Student: The target is Ribonuclease P protein component 2: MRQVSSMEDKPKTLPASLRAKRRYIIFEVVSEKPIDYIELVGAIWRSFLDFLGELKTSELNFWLIKNLYDPKTQRGIIRCSPDQVEYVRAALSLIDQIGETRALIKVNSVTGTIKSAKKKYLGFTDLTDFEK

The starting nanobody, numbered sequentially along its chain, is: EVQLVESGGGLVKPGGSLRLSCAASGFTLNNPQTFWFRQAPGKEREFVSAIDNDGDTEYADSVKGRFTISRDNAKNSLYLQMNSLRAEDTAVYYCVTDLFRKSYVKEYWGQGTLVTVSS

Tutor: All structures and binding outcomes here are computed predictions, not measurements.

Student: Binder Gln33 rests against target Trp63, while binder Asp52 forms salt bridges with target Arg22 and Arg79, and binder Glu107 with target Lys66. Does p.Gln33Trp + p.Asp52Glu + p.Glu107Trp weaken or strengthen the association?

Tutor: It is predicted to weaken it, so the starting design stays. No reliable pose emerges. Added bulk or disrupted charge pairing could be responsible.

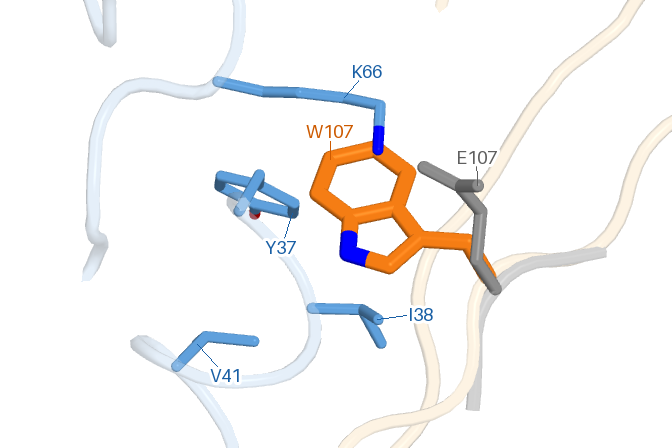
Mutation p.Glu107Trp, overlaid on the earlier pose near target Tyr37, Ile38, Val41 and Lys66, with the old side chain gray, the new orange and target residues blue. Throughout, dashed lines are the polar contacts of just the one model drawn; a bond that most other predictions lack is treated as absent in the text.

Student: Binder Val105 sits against target Val41, Gly42 and Trp45. Is p.Val105Leu better, worse or the same?

Tutor: Worse, by prediction, and the mutant cannot be placed with confidence. Leucine may be too long to fit against this helix.

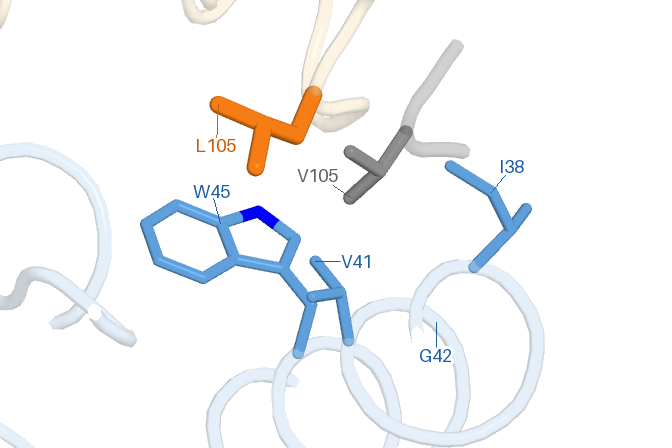
Mutation p.Val105Leu beside target Ile38, Val41, Gly42 and Trp45.

Student: Binder Phe100 contacts target Val41, Trp45 and Phe62. True or false: p.Phe100Thr strengthens binding.

Tutor: False; predicted binding gets weaker, with no dependable pose. Small, polar threonine probably cannot cover that hydrophobic patch.

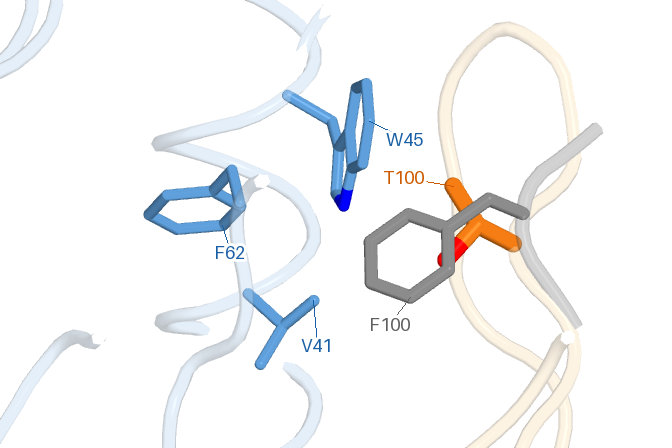
Mutation p.Phe100Thr beside target Val41, Trp45 and Phe62.

Student: Binder Arg101 makes a backbone hydrogen bond to target Trp45, which binder Tyr104 grazes, and binder Lys102 pairs with target Glu54. Rate p.Arg101Ser + p.Lys102Arg + p.Tyr104Asp: helps, hurts or neutral?

Tutor: It helps in the model, and all three carry forward. Those contacts persist, and binder Arg102 adds a backbone hydrogen bond to target Arg46. That may contribute, though no mutation can be credited alone.

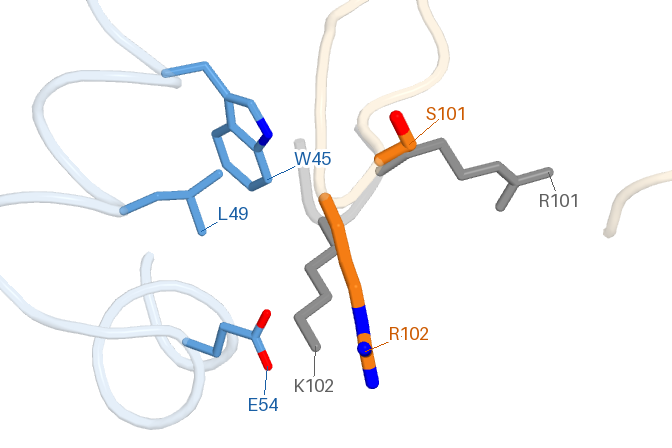
Mutations p.Arg101Ser + p.Lys102Arg near target Trp45, Leu49 and Glu54.

Student: Binder Asn31 brushes target Trp63, and binder Asp54 lies against target Arg22 in a salt bridge. Is p.Asn31Lys + p.Asp54Glu stronger or weaker than the best design so far?

Tutor: Stronger, as computed, so both are kept. Binder Lys31 has no consistent partner, and binder Glu54 retains just the salt bridge. These contacts do not explain the gain.

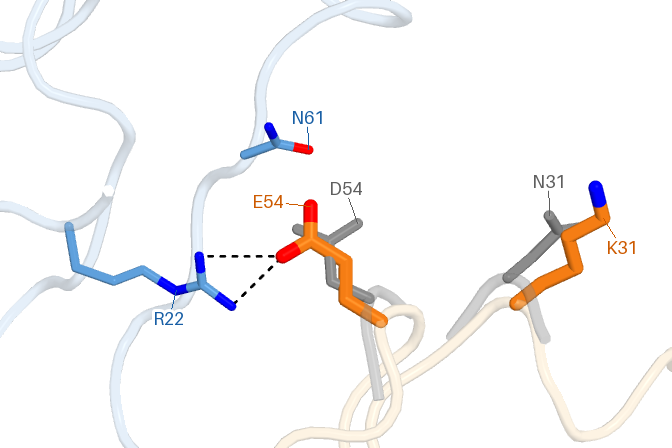
Mutations p.Asn31Lys + p.Asp54Glu with target Arg22 and Asn61.

Student: Binder Asp52 now touches target Trp63 while bridging target Arg22 and Arg79. In which direction does p.Asp52Asn push binding?

Tutor: Downward, in the prediction. Both bridges vanish, as does the one from binder Glu54 to target Arg22. The pose shifts, bringing binder Glu58 to target Trp63 and Arg79, apparently too little to repay the lost charge.

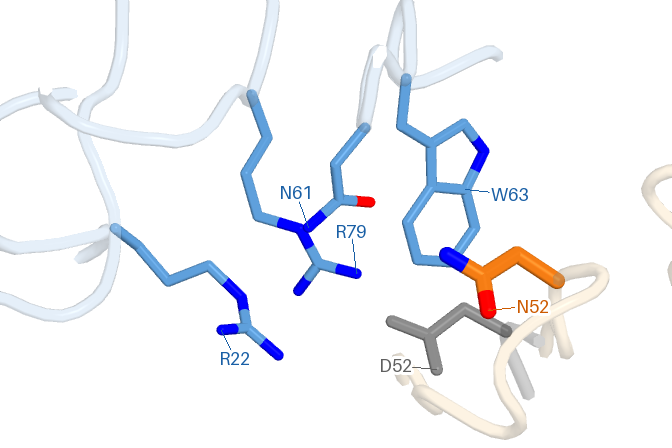
Mutation p.Asp52Asn near target Arg22, Asn61, Trp63 and Arg79.

Student: Binder Pro32 skims target Trp63, and binder Asp52 still has its bridges. Does p.Pro32Asn + p.Asp52Asn weaken or strengthen the association?

Tutor: It weakens the modelled association. Binder Asn32 finds no lasting contact, and the bridges from position 52 disappear again, which probably outweighs new hydrogen bonds to target Trp63 and Asn61.

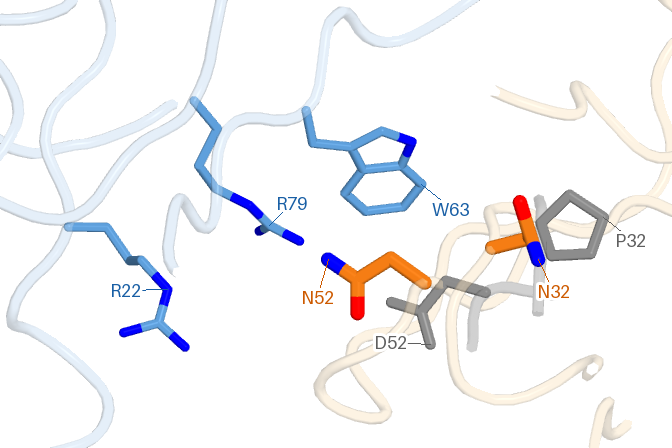
Mutations p.Pro32Asn + p.Asp52Asn near target Arg22, Trp63 and Arg79.

Student: Binder Asp98 hydrogen-bonds to target Tyr37 and pairs with target Lys66, while binder Ser103 grazes target Arg46. With the same bridges at stake, is p.Asp52Asn + p.Asp98Val + p.Ser103Arg better, worse or the same?

Tutor: Better, by prediction, and it becomes the best design so far. The pose is different: binder Val98 meets target Ile38 and Val41, while binder Asn52 and Arg103 make only glancing contacts. New hydrophobic packing may make the bridges dispensable, but valine's share is not isolated.

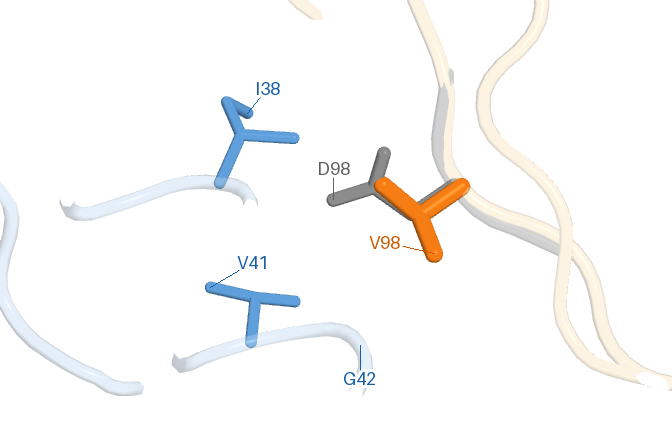
Mutation p.Asp98Val near target Ile38, Val41 and Gly42, with the old binder overlaid on the new pose.

Student: In this pose, binder Glu107 leans on target Ile38. True or false: p.Glu107Ile strengthens binding.

Tutor: True, predicted binding improves, and the mutation stays. Isoleucine keeps that contact and plausibly suits a nonpolar neighbour better than a charge does. Binder Pro32 also gains target Trp45, and binder Ala50 and Asn52 gain target Trp63, although some other contacts go.

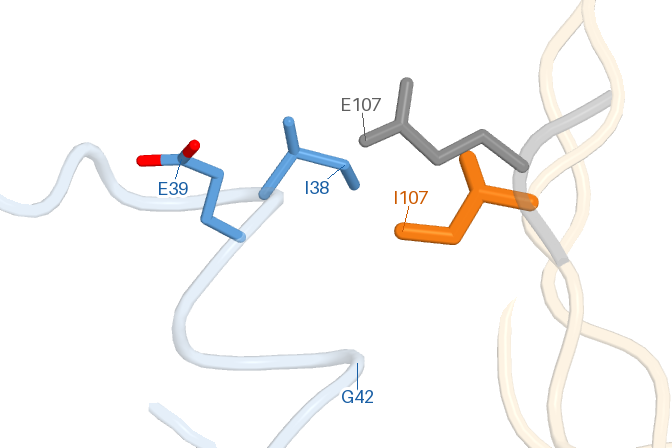
Mutation p.Glu107Ile beside target Ile38, Glu39 and Gly42.

Student: Starting from that isoleucine against target Ile38, does p.Ile107Phe help, hurt or do neither?

Tutor: It hurts computed binding. The ring also reaches target Val41 and Gly42, but binder Phe35 loses target Ile38, and binder Glu58 loses a hydrogen bond to target Asn67. The extra bulk may unseat them.

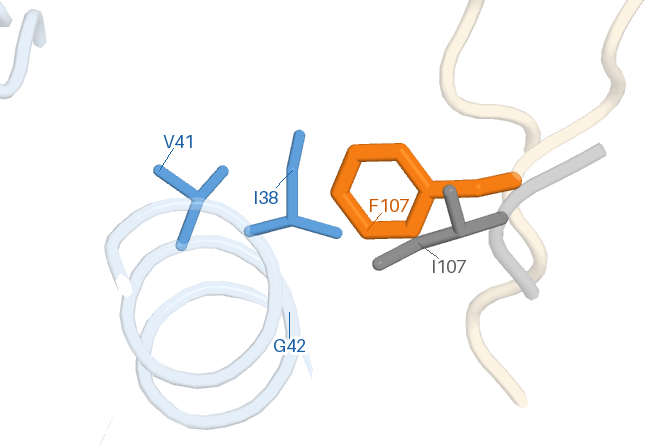
Mutation p.Ile107Phe beside target Ile38, Val41 and Gly42.

Student: Binder Asn52 contacts target Trp63, binder Arg102 skims target Leu49 and Glu54, and binder Arg103 makes a backbone hydrogen bond to target Arg46. Is p.Asn52Leu + p.Arg102Asn + p.Arg103Ile stronger or weaker?

Tutor: It is predicted to be far weaker. Leucine still meets target Trp63, but the backbone bond goes. Despite gains elsewhere, binder Asp56 loses its bridge to target Arg79, and binder Glu58 its hydrogen bond to target Trp63. These polar losses may add up.

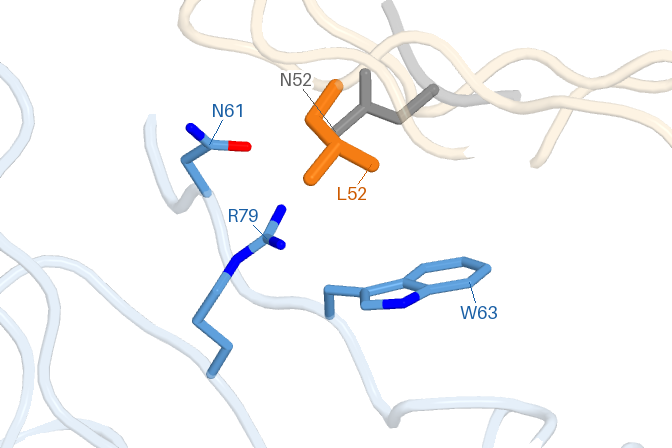
Mutation p.Asn52Leu near target Asn61, Trp63 and Arg79.

Student: Binder Gln33 lightly touches target Tyr37, Val41, Trp45, Trp63 and Leu64. Which way does p.Gln33Met push binding?

Tutor: Downward, as modelled. Methionine settles against target Trp63, so the contacts offer no clear reason.

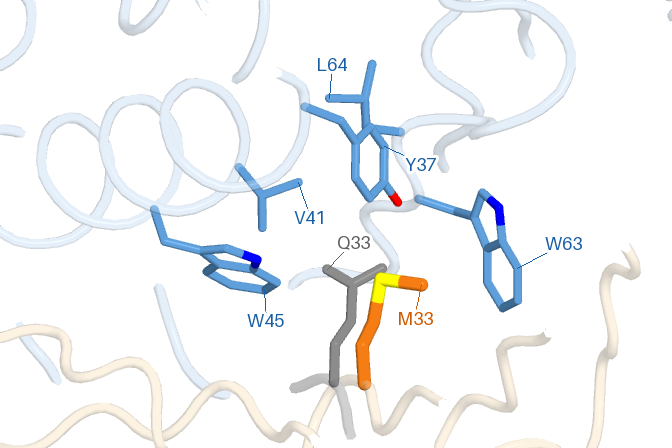
Mutation p.Gln33Met among target Tyr37, Val41, Trp45, Trp63 and Leu64.

Student: Binder Asn52 and Asp56 both contact target Trp63, and the aspartate bridges to target Arg79. Does p.Asn52Ile + p.Asp56Glu weaken or strengthen the association?

Tutor: It greatly weakens the predicted association. Binder Glu56 bridges both target Arg22 and Arg79, yet binder Pro32 and Phe35 lose packing against target Trp45 and Tyr37, respectively. Binder Glu58 again loses its hydrogen bond to target Trp63. The larger side chains may disturb the wider fit.

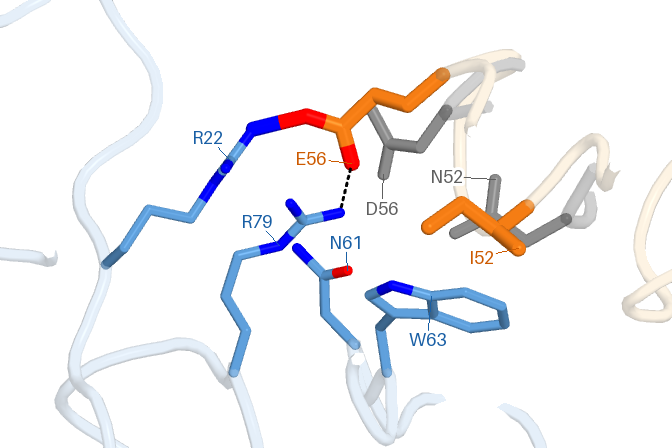
Mutations p.Asn52Ile + p.Asp56Glu near target Arg22, Asn61, Trp63 and Arg79.

Student: Binder Leu99 has no consistent target contact. Is p.Leu99His better, worse or the same?

Tutor: Better in the prediction, so it is kept. Histidine has no steady partner either, but binder Phe100 gains contact with target Glu54, suggesting an indirect effect on the shape of the CDR3 loop.

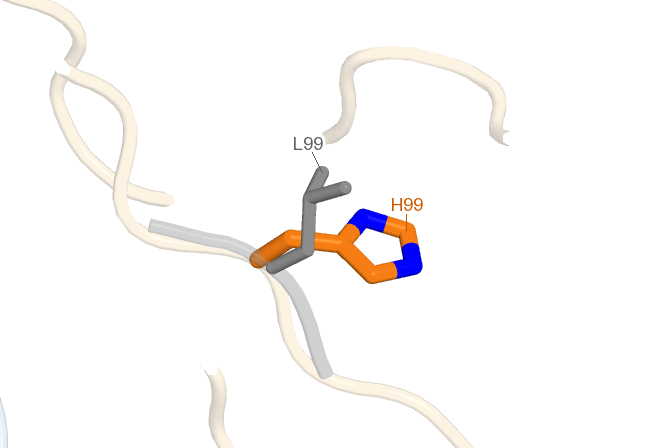
Mutation p.Leu99His, with no target residue close enough to draw.

Student: Binder Phe35 rests on target Tyr37 and Ile38, and binder Arg102 on target Glu54. Binder Glu58 hydrogen-bonds to target Trp63, Asn67 and the backbone of Lys66 and Asn67. True or false: p.Phe35Leu + p.Glu58Asp + p.Arg102Gln strengthens binding.

Tutor: False; predicted binding gets far weaker. Binder Asp58 touches target Trp63 but makes none of those bonds, probably because it is too short. Binder Leu35 and Gln102 only graze the target, so all three may contribute.

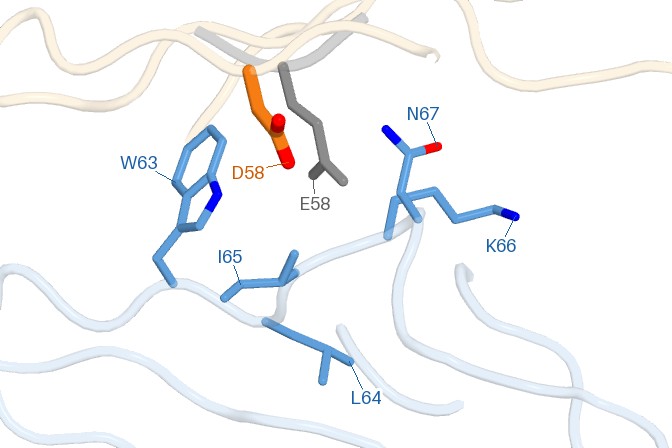
Mutation p.Glu58Asp beside target Trp63, Leu64, Ile65, Lys66 and Asn67.

Student: Which design is best overall?

Tutor: The one that gains p.Leu99His, predicted to bind far better than the start: EVQLVESGGGLVKPGGSLRLSCAASGFTLNKPQTFWFRQAPGKEREFVSAINNEGDTEYADSVKGRFTISRDNAKNSLYLQMNSLRAEDTAVYYCVTVHFSRRDVKIYWGQGTLVTVSS

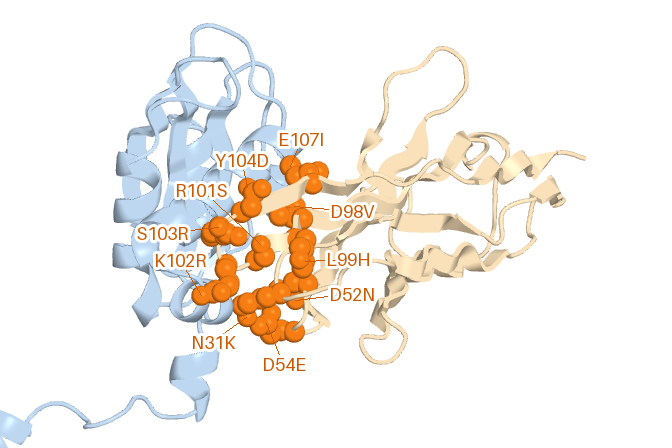
The final complex, with the target pale blue, the binder pale orange and side chains that differ from the start as orange spheres.

Student: What does this target want from a binder?

Tutor: The predictions favor hydrophobic cover for the target helix bearing Tyr37, Ile38, Trp45 and Leu49, supplied by binder Pro32, Phe35, Phe37, Val98, Phe100, Val105 and Ile107. They also favor well-placed acids: binder Asp56 against target Arg22 and Arg79, binder Asp104 against target Arg46, and binder Glu58 reaching target Trp63 and Asn67. Binder Gln33, Ala50 and Asn52 surround that tryptophan.

On the binder, they discourage extra bulk at 33, leucine at 105, an aromatic ring at 107 and threonine at 100. Removing the charge at 52 succeeds only alongside other mutations in a different pose. The largest predicted losses come from combinations that put a branched hydrophobic residue at 52 or shorten 58, and each breaks the hydrogen bond from binder position 58 to target Trp63.